# Mutating a minibinder against a bacterial carrier domain

The binder covers a largely helical face of a bacterial carrier domain-containing protein. The surface has a hydrophobic center, rich in isoleucine, valine and phenylalanine, bordered by acidic side chains, a few basic ones and a loop with exposed backbone.

Target sequence: MLDNHPQILSVVQEVIHQSSGVSLDRITPESTLFDDLAIDSIDMVDILFNLERKYAIELKIGEIEQYSKAEMGNEPFEIDQVITEKGLEVLRRIIPEIDATKLVQGITIHDIIRLITVRSLANMVAVQIDKKNS

Starting design, a 93-residue minibinder: SRPDRAIDKLLDAFIDAFIQYKFFGVEVEEEDIAPDQYEIVLEFFEDAESSDDADDEEKAYLRRVIKVLERHEGSPRFRVFAYLFLKAMEERQ

Backbone model:
């Protein structure tokens, strides 16, 4: 849990700053990486692999699918890249930092990636550190 | 715009590899990863960056990708990303 790792949020903010050049005072926990901070796919690749090296973890946004699979049973998370209604229900629970008004019917996996916030990324790092230590 | 530009396929494959690896969590066996994959991936981007088909803004973007590739050379997990990029390129040919 991110609450058990008080330094992760500031480390994530610093890595974002170094990779993208976005000033630290704009990088808030609620900022979305793509829309609010104008971070692109190149910066995302750089950020994620930097965090993996810094913490010696495997950092996957797709652990979202593993979490949702545990809660969904045999129902599919997505069909033809479109998130199912059950998938949206799970996402609302496991990524509460995403604005729920944007988790609408018809949203794709690509759209979900655009909703990732600084806090979402910090939570993913914390989860992976906990997994490594378990 | 022109259909099937080489630079557009290259950038689409980059994004696709990122999504497959980092969002879907695709697993790759270490035995399937060729030792020279990083060099092959780097060559794709270096060739595109030096091409007359890329404009100045596209070349600047490609130089950013090349810097990221160079920064993460030697990272074991980055080798998985490189593998998935090459697979995505094969699908686009």
């Amino acid at each position: 849990m991110l609450d058990n790792h008080p330094q992760i949020l500031s480390v994530v903010q610093e890595v974002i700053h170094q990779s993208s050049g976005v000033s630290l005072d704009r990088i808030t926990p609620e900022s979305t990486l793509f829309d609010d901070l104008a971070i692109d796919s190149i910066d995302m690749v750089d950020i994620l692999f930097n965090l993996e090296r810094k913490y010696a973890i495997e950092l996957k946004i797709g652990e979202i699918e593993q979490y949702s699979k545990a809660e969904m049973g045999n129902e599919p998370f997505e069909i033809d890249q479109v998130i199912t209604e059950k998938g949206l229900e799970v996402l609302r629970r496991i990524i509460p930092e995403i604005d729920a008004t944007k988790l609408v019917q018809g949203i794709t996996i690509h759209d979900i990636i655009r909703l990732i916030t600084v806090r979402s990324l910090a939570n993913m790092v914390a989860v992976q550190i906990d997994k490594k230590n378990s | 715009s022109r259909p099937d530009r080489a630079i557009d396929k290259l950038l689409d494959a980059f994004i696709d590899a990122f999504i497959q690896y980092k969002f879907f969590g695709v697993e790759v066996e270490e035995e399937d990863i060729a030792p020279d994959q990083y060099e092959i991936v780097l060559e794709f981007f270096e060739d595109a960056e030096s091409s007359d088909d890329a404009d100045d803004e596209e070349k600047a973007y490609l130089r950013r990708v090349i810097k990221v590739l160079e920064r993460h050379e030697g990272s074991p997990r980055f080798r998985v990303f490189a593998y998935l990029f090459l697979k995505a390129m094969e699908e686009r040919q």

Every structure and every effect on binding here is a computational prediction, not a measurement. Each trial mutates the incumbent, the best design so far, and is compared with it. Mutations are always in the binder.

## Trial 1: Val65Leu

Binder Val65, in helix 3, rests against target Ile42. With Val65Leu, predicted binding weakens sharply. Leucine still meets Ile42, and the binder even gains contacts elsewhere, so the contacts do not explain the drop.

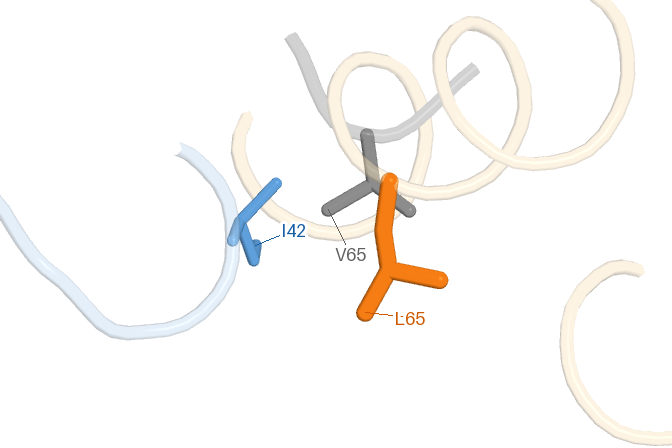
Val65Leu beside target Ile42, with the old side chain gray, the new one orange and target residues blue. These views use one predicted model apiece and draw its polar contacts as dashes; only those that persist from model to model count as bonds in the text.

## Trial 2: Arg71Lys

Binder Arg71, in helix 3, lies against target Asp46 and forms a salt bridge with it. The variant's predicted affinity is lower than the incumbent's. Lysine keeps the bridge, but here it loses the packing and sits near the positive target Arg53, which may account for the cost.

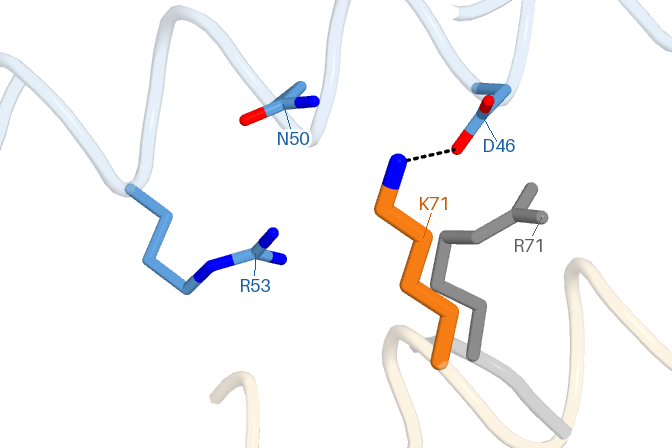
Arg71Lys with target Asp46, Asn50 and Arg53.

## Trial 3: Tyr61Phe

Binder Tyr61, also in helix 3, leans on target Ile42. With Tyr61Phe installed, the design is expected to be a far inferior binder. The ring still touches Ile42. The missing hydroxyl may matter near target Asp40, though the incumbent shows no steady hydrogen bond there.

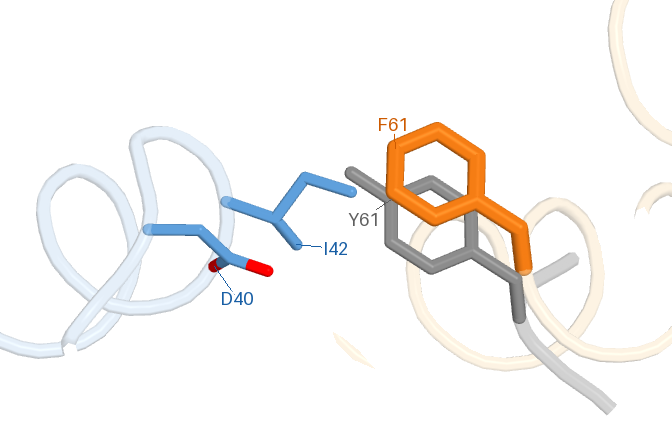
Tyr61Phe with target Asp40 and Ile42.

## Trial 4: Phe23Tyr

Binder Phe23, in helix 1, nestles among target Ile61, Ile109, Ile112 and Ile113. Computed binding strength for the variant is higher than for the incumbent. Tyrosine gives up Ile109 and Ile112 but hydrogen-bonds to target Glu65 and takes over binder Lys22's backbone bond to target Gly62. A ring with a polar tip seems to suit this border between hydrophobic and acidic surface. Phe23Tyr is carried forward.

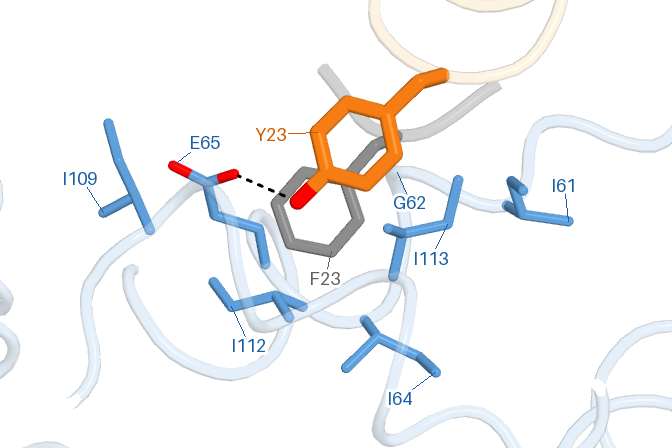
Phe23Tyr with target Ile61, Gly62, Glu65 and Ile113.

## Trial 5: Lys22Gln and Arg71Lys

Binder Lys22, in helix 1, lies across target Leu48 and Phe49, forms a salt bridge with Glu52 and bonds to the backbone of Leu59 and Ile61. Binder Arg71 pairs with target Asp46. With both mutations, predicted binding weakens. Lys71 preserves the Asp46 contacts, while Gln22 retains only Leu48 and Ile61. The lost bridge is a plausible cause, though this pair cannot isolate it.

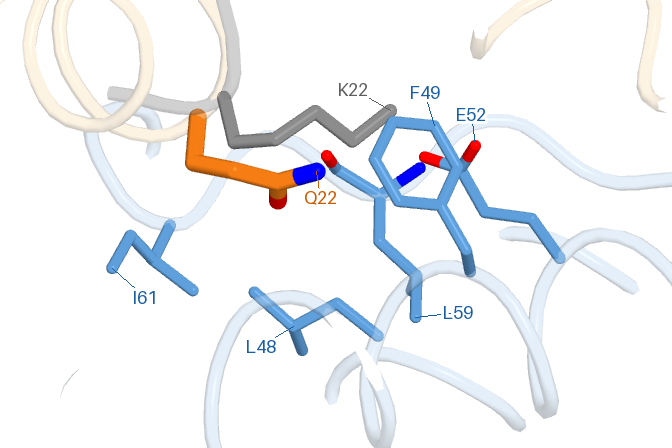
Lys22Gln with target Leu48, Phe49, Glu52, Leu59 and Ile61.

## Trial 6: Arg71Gln and Arg77Trp

Binder Arg71 bridges to target Asp46, while binder Arg77, in helix 4, touches target Phe49 and bridges to Glu58. The variant's modelled affinity is far below the incumbent's. It cannot be placed reliably on the target, so its contacts are unknown. Removing two positive charges that face acidic residues may be responsible.

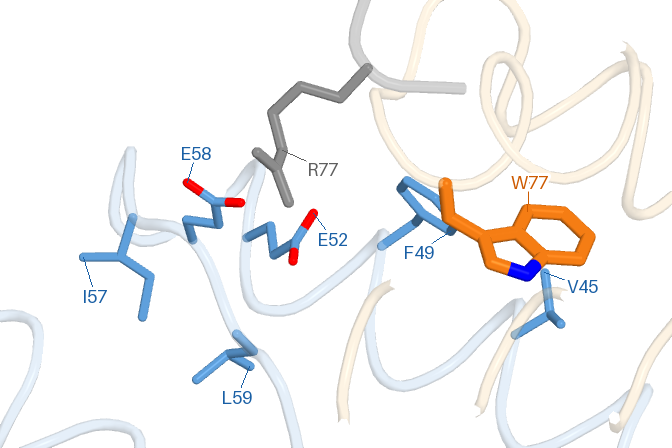
Arg77Trp, laid onto the earlier design's pose, with target Phe49, Glu52 and Glu58.

## Trial 7: Phe18Arg and Lys22Val

Binder Phe18, in helix 1, sits among target Met44, Val45, Leu48 and Ile113, and binder Lys22 pairs with target Glu52. With these mutations installed, the design is predicted to be a much poorer binder. Arg18 reaches only target Ser41, and Val22 touches target Leu48 and Ile61 but cannot form a salt bridge. Charge enters a hydrophobic patch and leaves an acidic one, and either could hurt.

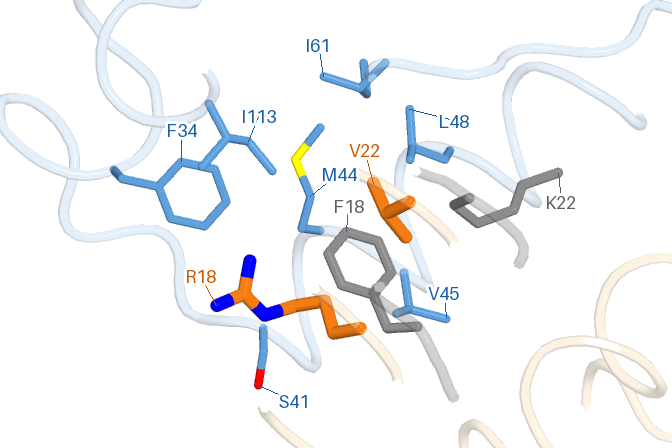
Phe18Arg and Lys22Val with target Ser41, Met44, Val45, Leu48 and Ile61.

## Trial 8: Tyr23Glu and Val68Ile

Binder Tyr23 contacts target Ile61, Gly62, Glu65 and Ile113, and binder Val68, in helix 3, touches target Asp46. Predicted binding strength falls far below the incumbent's. Ile68 adds contact with target Ile42, but Glu23 loses Ile61 and the bond to Glu65. A carboxylate probably fits poorly among isoleucines and near another acid, though Ile68 may share the blame.

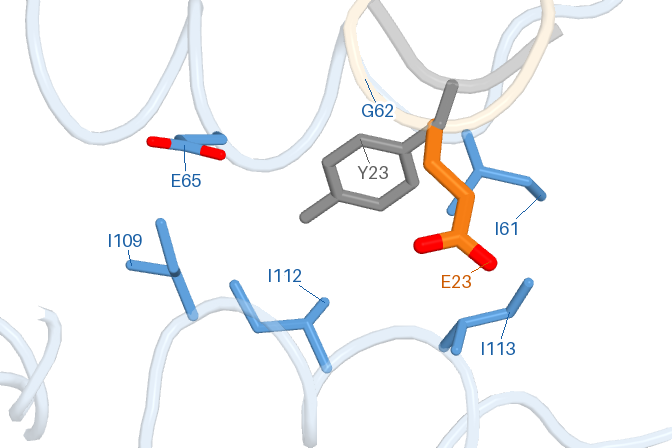
Tyr23Glu with target Ile61, Gly62, Glu65 and Ile113.

## Trial 9: Lys22Gln

Binder Lys22 spans target Leu48 and Phe49 and pairs with Glu52. With Lys22Gln alone, computed binding weakens. Glutamine still bonds to the target's loop backbone but loses Phe49 and the salt bridge, and binder Tyr23 loses its hydrogen bonds. Neutral polar contacts apparently cannot replace lysine's reach and charge.

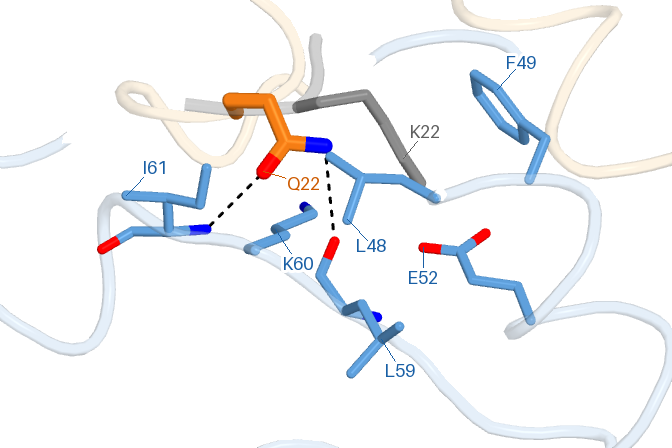
Lys22Gln with target Leu48, Phe49, Glu52, Leu59 and Lys60.

## Trial 10: Leu11Phe

Binder Leu11, in helix 1, has no lasting contact with the target. The variant's expected affinity is lower than the incumbent's. Phenylalanine makes none either, but binder Phe18 slips away from target Ile113. The bulkier side chain may disturb the binder's own packing.

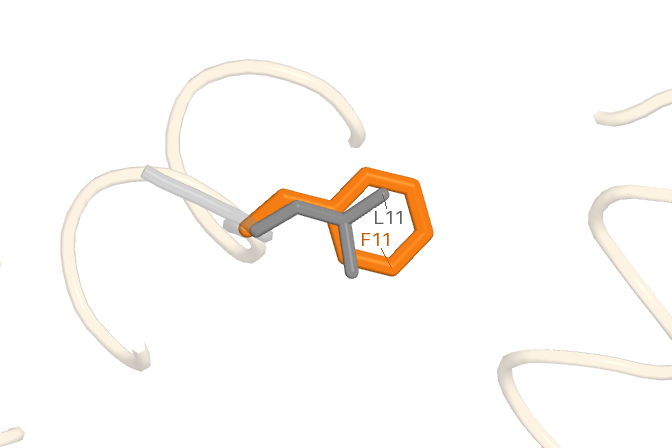
Leu11Phe, with no target residue close enough to draw.

## Trial 11: Arg71Tyr

Binder Arg71 holds its salt bridge to target Asp46. With Arg71Tyr installed, the design is predicted to be a far weaker binder. Tyrosine leaves Asp46 to hydrogen-bond with target Asn50 and lie against Arg53. These contacts seem a poor exchange for the charge pair.

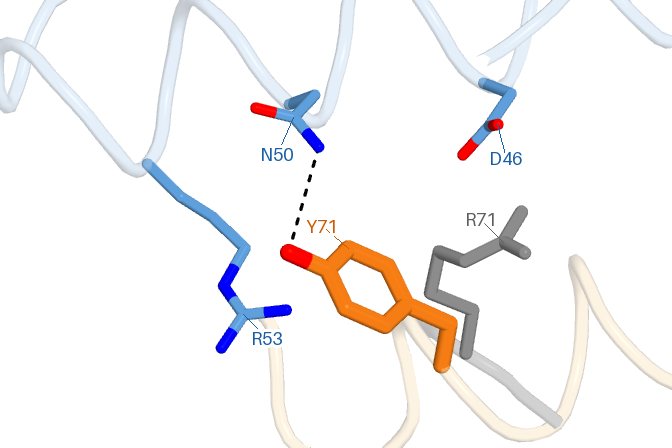
Arg71Tyr with target Asp46, Asn50 and Arg53.

## Trial 12: Phe18Ile and Gly25Lys

Binder Phe18 covers the hydrophobic patch around target Met44, while binder Gly25, in a loop, only grazes target Lys60. Modelled binding strength is far lower than for the incumbent. Ile18 reaches just target Ser41 and Val45, and binder Phe14 loses target Ile42 and Val45. Lys25 settles against Lys60. An underfilled patch, neighboring positive charges or the loss of a flexible glycine could each contribute.

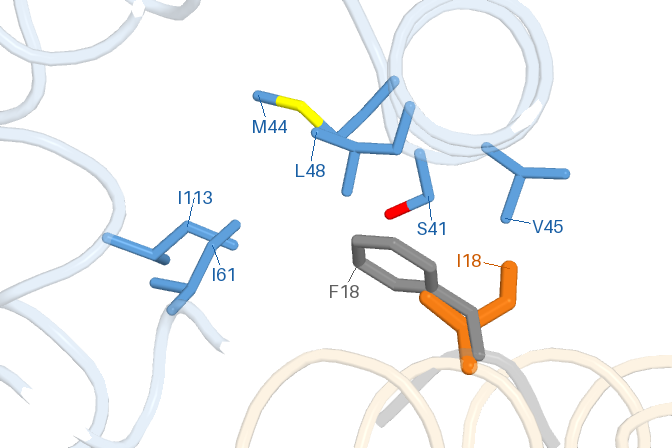
Phe18Ile with target Ser41, Met44, Val45, Leu48 and Ile113.

## Trial 13: Tyr23Phe and Arg77Ser

Binder Tyr23 hydrogen-bonds to target Glu65 and Gly62, and binder Arg77 bridges to target Glu58. With these mutations, predicted binding weakens. Phe23 trades those bonds for more contact with target isoleucines. Ser77 touches target Phe49 and hydrogen-bonds to Glu52, but the bridge is gone. The result agrees with trial 4's preference for tyrosine, leaving serine's share uncertain.

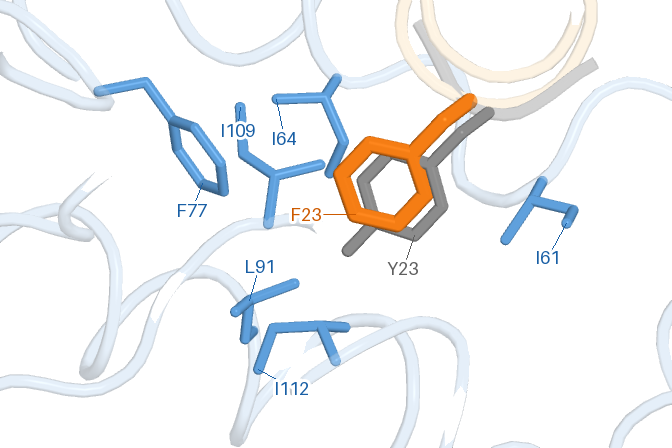
Tyr23Phe, with the old binder laid onto the new pose, beside target Ile61, Ile64, Ile109 and Ile112.

## Trial 14: His72Arg and Arg77Tyr

Binder His72, in helix 3, hydrogen-bonds to target Asp46 and Arg53 and touches Phe49 and Asn50. Binder Arg77 contacts target Phe49 and Glu58. The variant's computed affinity is far lower than the incumbent's. Arg72 merely brushes Phe49, and Tyr77 hardly reaches target Glu52 and Ile57. Losing the polar network around Phe49 likely explains the drop, without singling out either mutation.

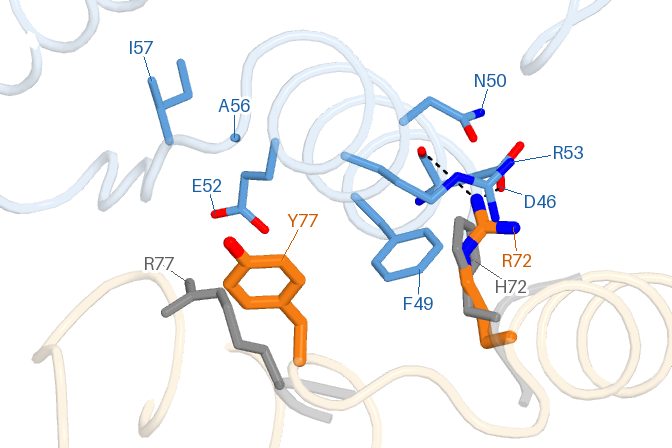
His72Arg and Arg77Tyr with target Asp46, Phe49, Glu52, Arg53 and Ile57.

## Trial 15: Val68Ile and Ser75Ala

Binder Val68 touches target Asp46, and binder Ser75, in a loop, skims target Phe49. With the pair installed, the design is expected to be an inferior binder. Ile68 again adds target Ile42, while Ala75 has no persistent target contact. These small differences do not explain the decline.

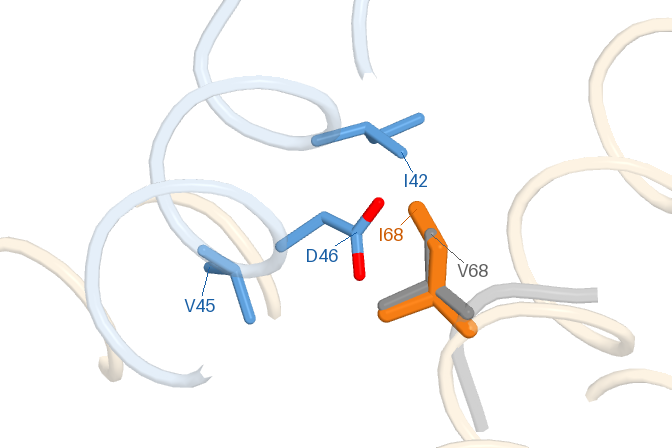
Val68Ile with target Ile42, Val45 and Asp46.

## Trial 16: Ile15Thr and Arg71Lys

Binder Ile15, in helix 1, scarcely meets target Ser41, and binder Arg71 pairs with target Asp46. Predicted binding strength is higher than for the incumbent. Thr15 sits against Ser41 and hydrogen-bonds to it, while Lys71 keeps both packing and bridge at Asp46. The new bond is a plausible source of the gain, since Arg71Lys alone fared worse in trial 2, but Ile15Thr is untested by itself. Both mutations are carried forward.

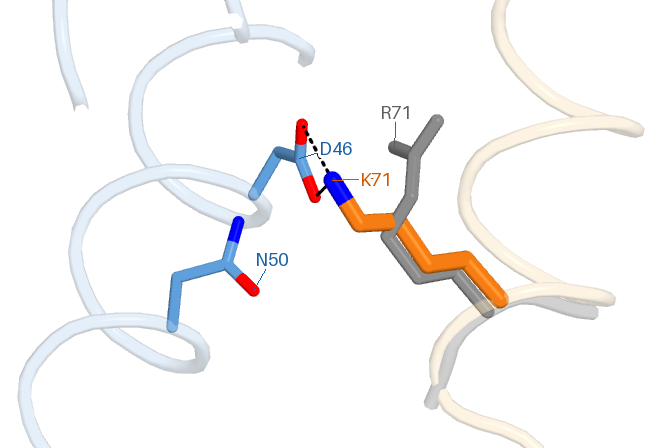
Arg71Lys with target Asp46 and Asn50.

## Trial 17: Phe18Met and Arg64Lys

Binder Phe18 now contacts target Phe34, Ser41, Met44, Val45, Ile61 and Ile113. Binder Arg64, in helix 3, bridges to target Asp40 and Asp43. With these mutations, modelled binding weakens. Met18 keeps only Ser41, Met44 and Val45, and Lys64 touches target Ile42 but loses Asp40. The broad aromatic ring and the forked guanidinium each seem to span more than their replacements, so either loss could matter.

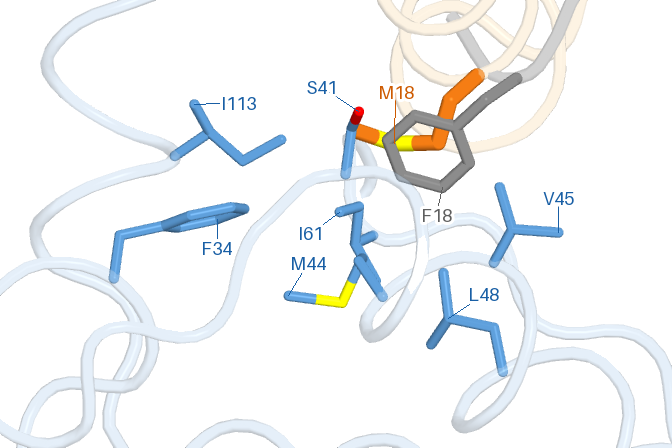
Phe18Met with target Phe34, Ser41, Met44, Val45, Ile61 and Ile113.

## Trial 18: Ile19Leu and Phe78Met

Binder Ile19, in helix 1, lightly touches target Ile113, and binder Phe78, in helix 4, rests on target Phe49. The variant's predicted affinity is higher than the incumbent's. Both replacements keep the same partners. Elsewhere, binder Tyr61 gains a hydrogen bond to target Asp40, and binder Tyr21 gains a backbone bond to target Lys60, which loses its bridge to binder Glu27. A subtle reseating is possible, but the contacts offer no clear cause. Both mutations are carried forward.

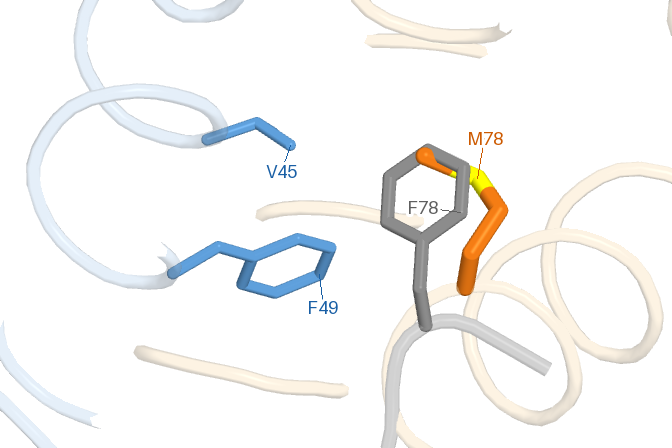
Phe78Met with target Val45 and Phe49.

## The final design

The best design overall comes from trial 18 and carries Ile15Thr, Ile19Leu, Phe23Tyr, Arg71Lys and Phe78Met. It is predicted to bind far better than the starting design, with a confidently modelled interface.

Final sequence: SRPDRAIDKLLDAFTDAFLQYKYFGVEVEEEDIAPDQYEIVLEFFEDAESSDDADDEEKAYLRRVIKVLEKHEGSPRMRVFAYLFLKAMEERQ

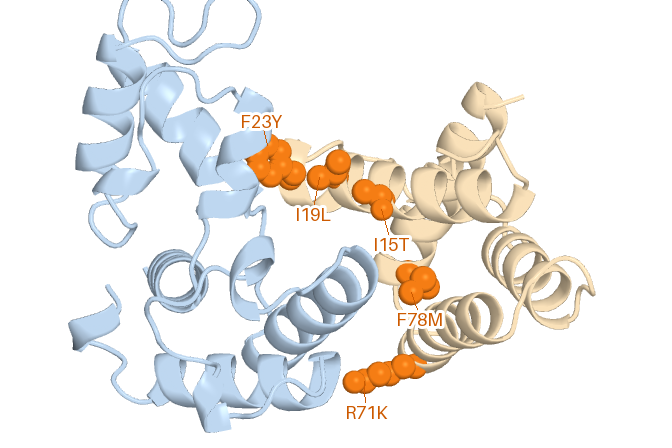
The final complex, with the target pale blue, the binder pale orange and side chains that differ from the start as orange spheres.

## What this target wants from a binder

The predictions favor a closely fitted hydrophobic center. Binder Phe14, Phe18, Val65, Val68 and Phe81 cover the area around target Ile42, Met44 and Val45, while binder Tyr21 and Met78 meet target Phe49. Phenylalanine is preferred at binder position 18, although its replacements all came with a second mutation.

Around that center, they favor positive side chains facing the target's acids: binder Lys22 at Glu52, Arg64 at Asp40 and Asp43, lysine or arginine at 71 against Asp46, and Arg77 at Glu52 or Glu58. Hydrogen bonds complete the rim, joining binder Tyr23 to target Glu65, Tyr61 to Asp40, Thr15 to Ser41, and His72 to Asp46 and Arg53.

The predictions disfavor neutralizing those positive charges, removing either hydroxyl from binder Tyr23 or Tyr61, and putting charge at binder positions 18 or 23. They also disfavor the extra bulk tried at binder positions 11, 65 and, less certainly, 68, even when the original contacts survive.